# Fitting a nanobody to the helices of a CBS domain protein

A phenylalanine projecting from a helix marked the middle of this site, with hydrophobic side chains around it and a pair of arginines on the adjoining loop. The target was a CBS domain-containing protein from unclassified Candidatus Omnitrophota, and the binder was a nanobody. All structures and effects described here were computed, and none was measured by experiment.

Target sequence: MKIKCPYCGHENIAGADHCDKCLHSFTQKDLPTPGKDKVQKLIMTETVSNFISKIPPIIVSPETSVQEVIDKMQALPMKGCVLICNSKKKLLGIASIRDILLKVAGIVDEKKRNTFPVKNILTPNPECLDKDAPLSFALHKMFIGRFRHVPVLDNGVPIGVVSTRDIIEYFNKKK

Starting nanobody: QVQLQESGGGLVQAGGSLRLSCAASGNTLSTNLMGWYRQAPGKEREFVAAIILGVLRLYADSVKGRFTISRDNAKNTVYLQMNSLKPEDTAVYYCASDPGFYWGQGTQVTVSS

Co-folded model of the target and the binder:
């Protein structure tokens, strides 16, 4: 059994809570709002460079010990990852705090972490975006790849990281 | 901090339809980024669909035109309408939020030929 959407005329399965085509809610709390239209426009048009954290990314060399990485991440608890770059600032890898803790607990004892280099546990060649990429591209990569962090590059050089939390917080604070 | 509860799975003939539901509770910031993944026996878990900030819908190529993701904000519930089902859609379907950081328990979908 099908019903017509009162907003666009598209036929929907009976019992649907909203239209499959125009996405309007059939419930009282899901009426369209101007803020929702603004969010859609921003997702499709704003560049990722406008959504990177104001706090600089944590960048380390591949030879940096995992203990030093842990110490740097503890000093900046809002950061969920570090970027690993070579001396020419080329991005080589990424490591999340969860990945570091899990891999370190299985590989090195606590006293040897000062000499165990992060290059041995990084995720190489992470999915990245250029600074001028639309925000929608970051969200797409995050969901398909199950990444919560996407490095942002300017001519191959990392300038920041876009995170799911940064995106959510931006839209929650938008006036 | 987020709890996700799937429902609506079951057995269906090829060509049929099912509607999955995922009720979310807890941290509402994370529930603005919700989606569905699936895992067939012996295969890796794969992306199916996502709804982001209530407005952006993403689909895997294998389900475009057959599956529709939607959200009821009042109920904090995400739906996956699955039409024209095929035997290769057989899998455990998982609701997820904050791209795979929080997972539901999964619901089995079986499509018979």
């Amino acid at each position: 059994m099908k019903i017509k959407c009162p907003y666009c005329g598209h036929e929907n399965i009976a019992g649907a809570d909203h239209c499959d085509k125009c996405l309007h809610s059939f419930t009282q709390k899901d009426l369209p709002t101007p803020g929702k239209d603004k969010v859609q426009k921003l997702i499709m048009t704003e560049t990722v460079s406008n959504f990177i954290s104001k706090i600089p990314p944590i960048i380390v060399s591949p030879e940096t010990s995992v203990q030093e990485v842990i110490d740097k991440m503890q000093a900046l608890p809002m950061k969920g990852c570090v970027l690993i770059c070579n001396s020419k600032k080329k991005l080589l890898g990424i490591a999340s705090i969860r990945d570091i803790l899990l891999k370190v607990a299985g590989i090195v004892d606590e006293k040897k972490r000062n000499t165990f280099p992060v290059k041995n546990i990084l995720t190489p060649n992470p999915e990245c975006l250029d600074k001028d990429a639309p925000l929608s591209f970051a969200l797409h990569k995050m969901f398909i790849g199950r990444f919560r962090h996407v490095p942002v590059l300017d001519n191959g050089v990392p300038i920041g990281v876009v995170s799911t939390r940064d995106i959510i917080e931006y839209f929650n604070k938008k006036k | 901090q987020v709890q996700l509860q799937e429902s609506g799975g079951g057995l269906v003939q090829a060509g049929g339809s099912l509607r999955l539901s995922c009720a979310a509770s807890g941290n509402t910031l994370s529930t603005n980024l919700m989606g569905w993944y699936r895992q067939a026996p012996g295969k890796e878990r794969e992306f199916v669909a996502a709804i982001i900030l209530g407005v952006l819908r993403l689909y895997a190529d294998s389900v475009k035109g057959r599956f529709t993701i939607s959200r009821d904000n009042a109920k904090n519930t995400v739906y996956l309408q699955m039409n024209s089902l095929k035997p290769e859609d057989t899998a455990v379907y998982y609701c997820a939020s904050d791209p795979g950081f929080y997972w539901g328990q999964g619901t089995q979908v079986t499509v018979s030929s």

Numbering runs sequentially along each chain, not by an antibody scheme. In the starting model, nanobody residues Leu33, Phe47, Ala50, Ile52 and Pro99 surrounded that phenylalanine, target Phe143, while framework Tyr37 hydrogen-bonded to its backbone. Among the binding loops, CDR2 reached target Val39, Ile43 and Phe171, and CDR3 met target Arg148. Each design was compared with the baseline, the best sequence up to that point.

## 1. V55T/P99Y

With V55T in CDR2 and P99Y in CDR3, predicted binding was greatly reduced. Val55 had rested against target Val39 and Gln40, and Pro99 against target Met142, Phe143 and Thr164. The mutant could not be placed reliably, so its contacts were unknown. Tyrosine may have been too large for the space beside Phe143, but its effect could not be separated from that of the more polar threonine.

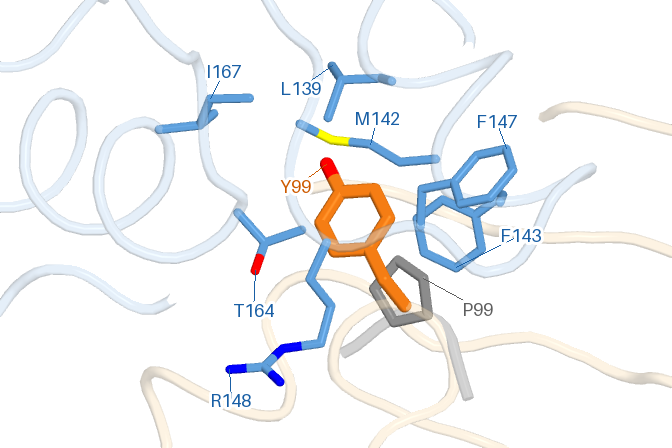
P99Y overlaid on the baseline pose near target Met142, Phe143 and Thr164, with the old side chain gray, the new one orange and target residues blue. Here and below, any dashes link polar atoms that lie close in one sampled model; the text goes by what most predictions agree on, which may be fewer bonds.

## 2. L58Q

The CDR2 mutation L58Q was computed to be unfavorable. Leu58 had only grazed target Leu139, His140 and Phe143, yet glutamine left the complex without a dependable model. Such light contacts hardly explained the loss, although an amide might be poorly accommodated beside this largely nonpolar patch.

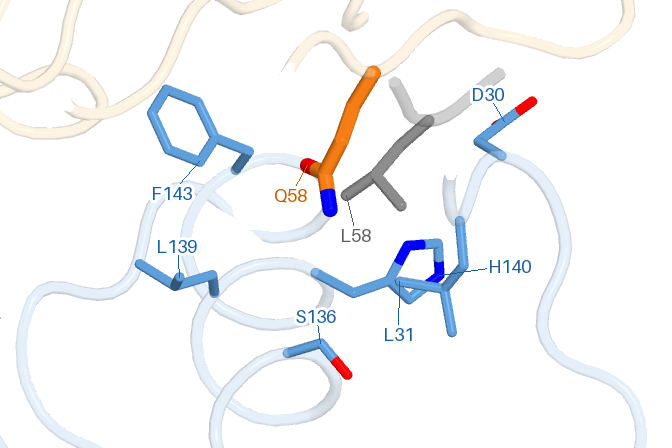
L58Q beside target Leu139, His140 and Phe143.

## 3. R57M

R57M, also in CDR2, was predicted to be neutral and was not kept. Neither arginine nor methionine made a persistent contact with the target, which probably explained why removing the charge mattered so little.

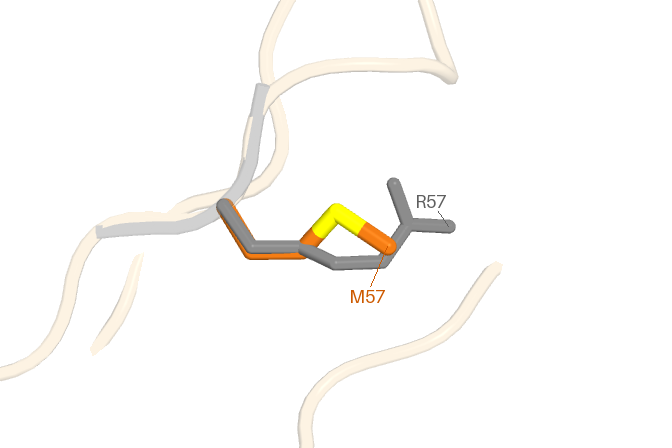
R57M, with the earlier binder overlaid on the new pose and no target residue near enough to draw.

## 4. N32V/L33F

Predicted affinity decreased when CDR1 received N32V/L33F. Asn32 had lain at the fringe of target Ile168 and Asn172, whereas Leu33 had nestled among target Phe143, Thr164 and Ile168. No trustworthy arrangement emerged for the mutant. A rigid ring might have crowded the space that leucine filled, though the valine could also have contributed.

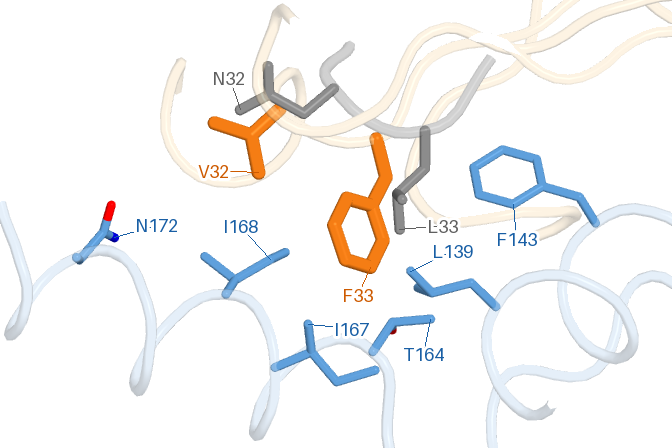
N32V/L33F with target Phe143, Thr164, Ile168 and Asn172.

## 5. G35E/I52V

Combining G35E in CDR1 with I52V in CDR2 was predicted to be severely damaging. Gly35 had just reached target Phe143, and Ile52 had leaned on both that ring and target Leu139. The new contacts could not be established. Either change offered a plausible cause: glutamate introduced bulk and charge near a hydrophobic ring, while valine shortened a side chain that had helped cover it.

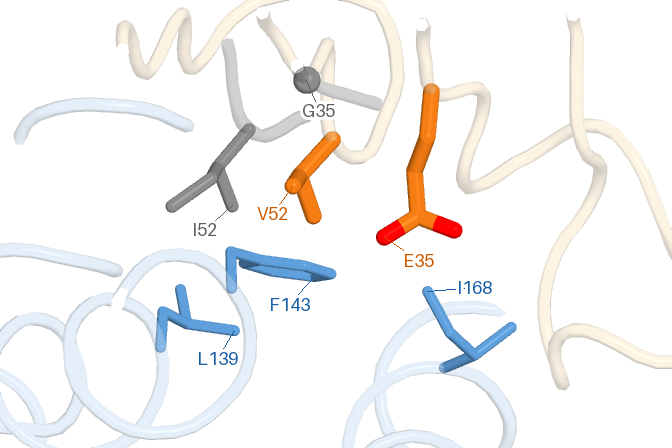
G35E/I52V around target Leu139, Phe143 and Ile168.

## 6. V55N/D98Q

V55N in CDR2 and D98Q in CDR3 together sharply reduced predicted binding. Asp98 had formed a salt bridge with target Arg148 and a hydrogen bond to target Thr164, while Val55 had contacted target Val39 and Gln40. The mutant's placement was uncertain. Neutral glutamine cannot form that salt bridge, a likely cost, but asparagine also removed a hydrophobic partner for Val39.

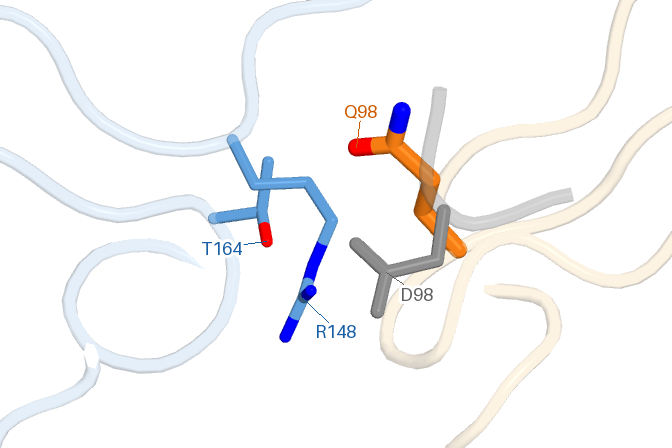
D98Q superimposed on the baseline pose, with target Arg148 and Thr164.

## 7. N32Y/L53F

With N32Y in CDR1 and L53F in CDR2, predicted binding was improved, and this design became the baseline. Tyr32 reached target Lys175, where asparagine had only skimmed target Ile168 and Asn172. Phe53 kept leucine's contacts with target Val39 and Phe171 and exchanged Ile43 for Ile167. Elsewhere, nanobody Leu29 lost contact with target Ile168. The larger rings probably covered the target's surface more fully, although neither was tested alone.

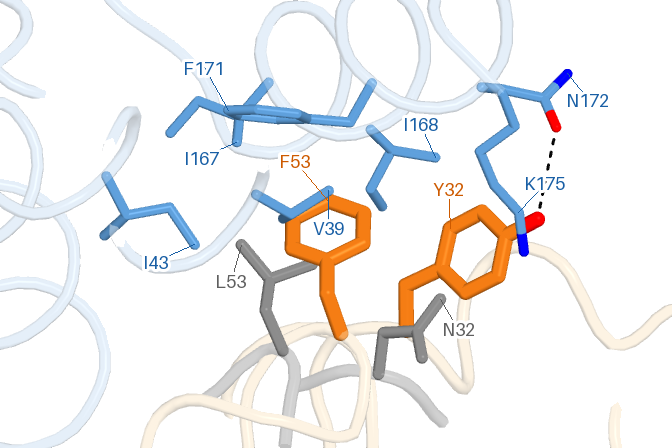
N32Y/L53F among target Val39, Ile43, Ile167, Phe171 and Lys175.

## 8. L58H

L58H in CDR2 was predicted to be strongly deleterious. In the new baseline, Leu58 lay against target Leu31 and His140; with histidine, no reliable binding mode was found. Taken with the glutamine result, this suggested that the position was ill suited to polar side chains, even aromatic ones.

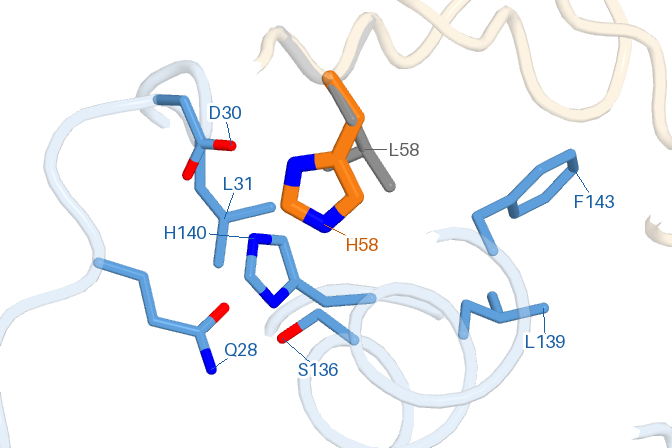
L58H laid over the baseline pose near target Leu31, Leu139 and His140.

## 9. L58S/Y59F

Predicted affinity decreased steeply with the adjacent CDR2 mutations L58S/Y59F. Leu58 had engaged target Leu31 and His140, while Tyr59 had merely brushed target Asp30. The mutant model was too uncertain to interpret. A penalty for small, polar serine would fit the earlier results at position 58, but loss of the tyrosine hydroxyl could not be excluded as a cause.

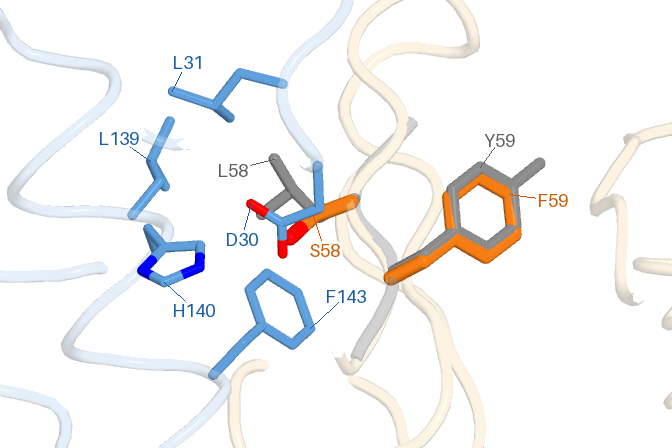
L58S/Y59F overlaid on the baseline pose beside target Asp30, Leu31 and His140.

## 10. L33P/Y59T

L33P in CDR1, paired with Y59T in CDR2, was computed to be highly unfavorable. Leu33 had bridged target Phe143, Thr164 and Ile168, a more substantial role than Tyr59's glancing approach to target Asp30. The mutant yielded no credible complex. Proline may have both removed packing and distorted the backbone, although the threonine's share remained unknown.

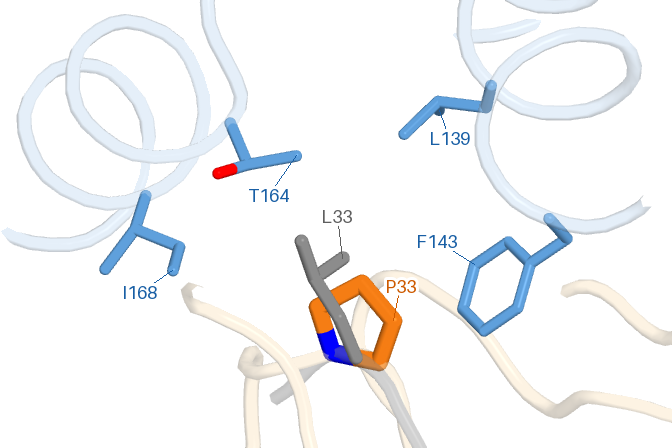
L33P placed on the baseline pose, with target Phe143, Thr164 and Ile168.

## 11. L58F/F101E

Predicted affinity increased with L58F in CDR2 and F101E in CDR3, and both joined the baseline. Phe58 retained target His140 and met target Pro32 and Leu139 in place of Leu31. Phe101 had simply rested on target Arg148; Glu101 preserved that contact and formed salt bridges with target Arg98 and Arg148. Each change made chemical sense, one extending a hydrophobic side chain and the other complementing positive charge, but the credit could not be divided.

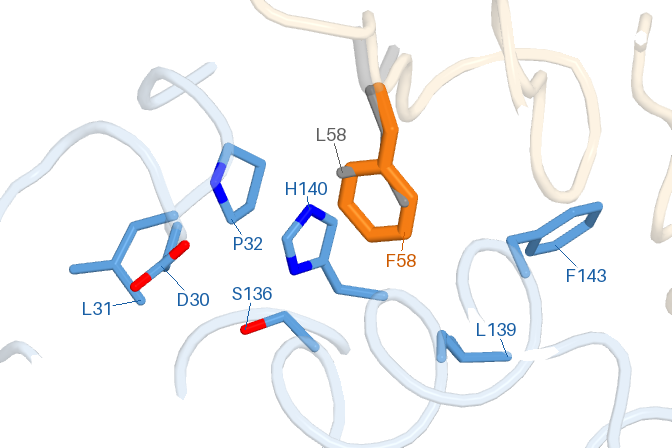
L58F near target Leu31, Pro32, Leu139 and His140.

## 12. Y32E/F53I

Y32E in CDR1 with F53I in CDR2 was predicted to be very damaging. In this baseline, Tyr32 only skirted target Ile168 and Asn172, while Phe53 spanned target Val39, Ile43, Ile167, Ile168 and Phe171. Glu32 gained a salt bridge to target Lys175, but Ile53 no longer reached Ile167 or Ile168. Nanobody Val55 also lost target Val39, and nanobody Leu29 picked up target Asn172. A peripheral charge pair apparently could not compensate for diminished hydrophobic packing.

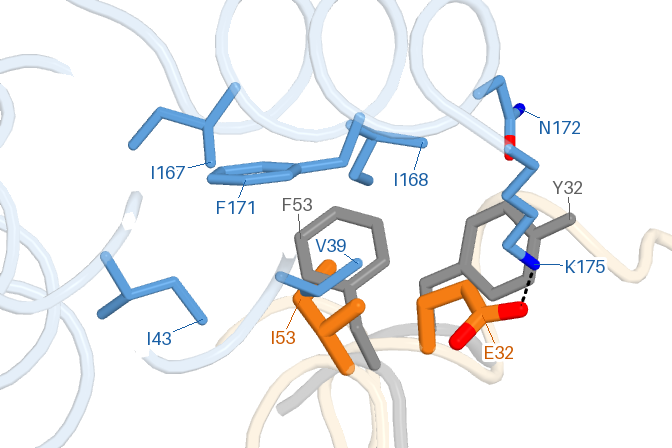
Y32E/F53I with target Val39, Ile167, Ile168, Phe171 and Lys175.

## 13. M34I/F53L

Predicted binding was much reduced by M34I in CDR1 together with the CDR2 reversion F53L. Residue 34 made only marginal contact with target Phe143 in either form. Leu53 held target Val39 and Phe171 but gave up Ile43, Ile167 and Ile168, while nanobody Leu29 again gained target Asn172. This strengthened the case for a ring at position 53, though Ile34 might have disturbed the nanobody's own core.

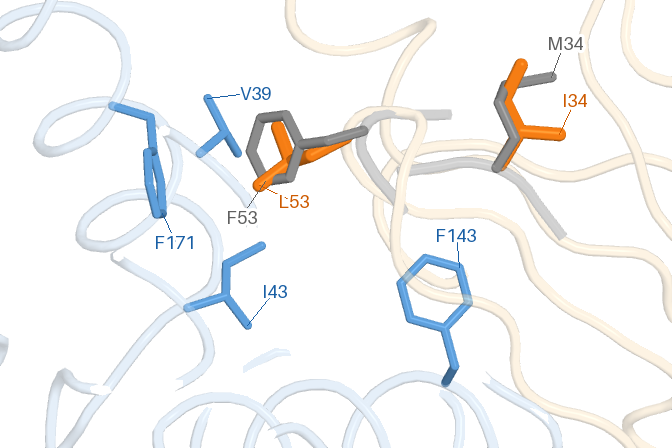
M34I/F53L, with the earlier binder superimposed on the new pose, near target Val39, Ile43, Phe143 and Phe171.

## 14. P99V

The CDR3 mutation P99V left predicted binding essentially unchanged, so proline stayed. Valine kept target Met142 and Phe143 and traded Thr164 for Arg146 and Arg148. Nanobody Leu29 gained target Asn172, while nanobody Leu33 and Val55 lost target Phe143 and Val39, respectively. These shifts may have cancelled out, and a compact nonpolar side chain seemed able to stand in for proline.

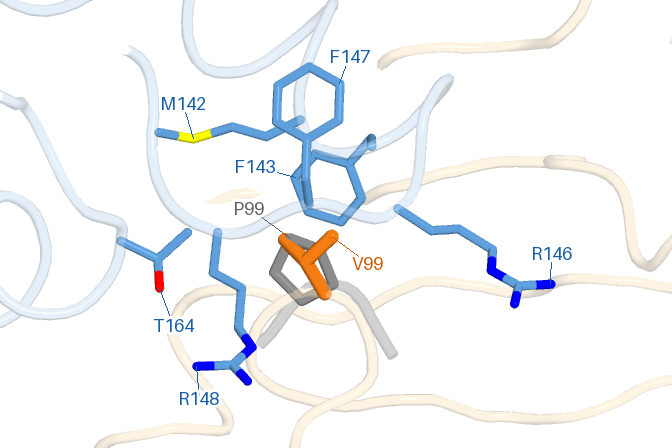
P99V beside target Met142, Phe143, Arg146, Arg148 and Thr164.

## 15. L56Y

L56Y in CDR2 was predicted to be beneficial and was carried forward. Leucine had contacted target Pro32, Gln40, Ile43 and Met44; tyrosine retained Ile43 and Met44 and added Ser136. Nearby, target Ile43 switched partners from nanobody Phe53 to Ile52, and nanobody Phe58 lost target Pro32. The gain belonged to this single mutation, perhaps because a broad ring with a polar tip suited a hydrophobic patch bordered by serine.

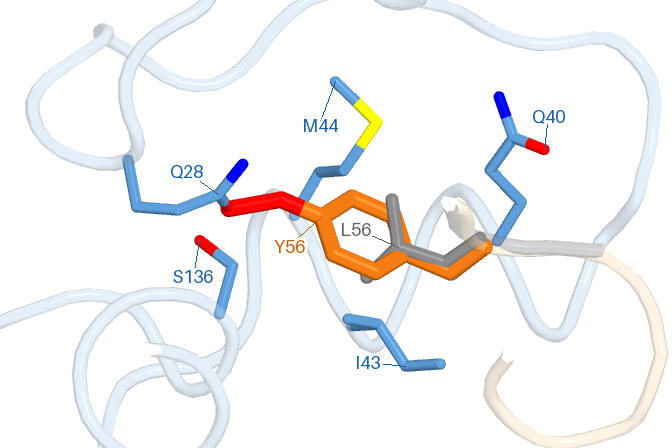
L56Y, with the earlier binder laid over the new pose, near target Gln40, Ile43, Met44 and Ser136.

## 16. Y56Q

At the same position, Y56Q was computed to be unfavorable. Glutamine still contacted target Ile43 and Met44 and added a hydrogen bond to target Gln40, but it lost Ser136. The nanobody shifted, its Phe58 gaining target Ser136 and leaving target Phe143. The new hydrogen bond, which would compete with water, was probably worth less than the aromatic packing it replaced.

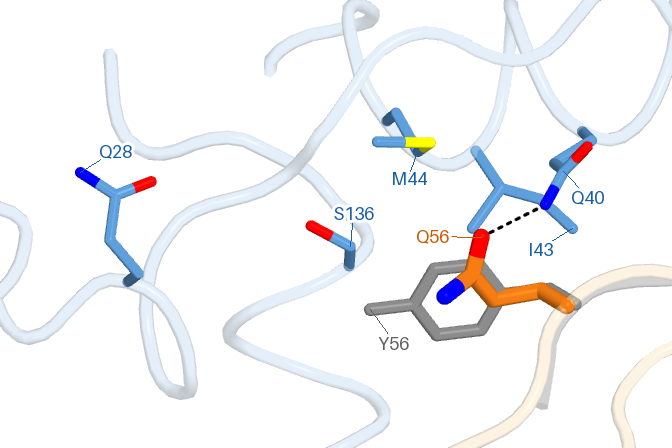
Y56Q with target Gln40, Ile43, Met44 and Ser136.

## The resulting nanobody

Design 15 was the best overall, carrying N32Y/L53F/L56Y/L58F/F101E. Its predicted binding was greatly improved over the start, and its interface was modelled with confidence.

Final sequence: QVQLQESGGGLVQAGGSLRLSCAASGNTLSTYLMGWYRQAPGKEREFVAAIIFGVYRFYADSVKGRFTISRDNAKNTVYLQMNSLKPEDTAVYYCASDPGEYWGQGTQVTVSS

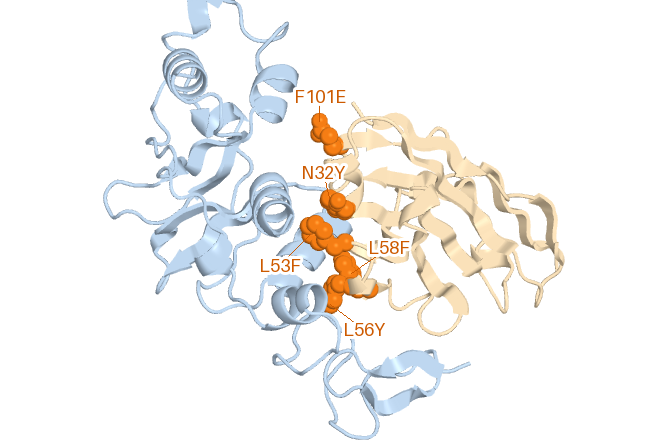
The whole final complex, with the target pale blue, the nanobody pale orange and side chains that differ from the start as orange spheres.

## What the target wants from a binder

The predictions favored a close hydrophobic enclosure for target Phe143, built from nanobody Leu33, Phe47, Ala50, Ile52 and Pro99, with Tyr37 bonding to the target backbone. Valine was tolerated at position 99, but designs that brought larger rings to 33 or 99, proline to 33 or charge to 35 fared worse, always alongside a second mutation.

In CDR2, they favored aromatic side chains: Phe53 against target Val39 and Phe171, Tyr56 against target Ile43 and Met44, and Phe58 against target His140 and Phe143. Only tyrosine's advantage at 56 was isolated. Near target Arg148, the preferred design was acidic, with nanobody Glu101 supplying the salt bridge and Asp98 hydrogen-bonding to target Thr164.

The predictions argued against polar residues at nanobody position 58 and, less directly, smaller side chains at 53. Where a design gained a salt bridge or hydrogen bond but gave up a CDR2 ring, predicted affinity still decreased.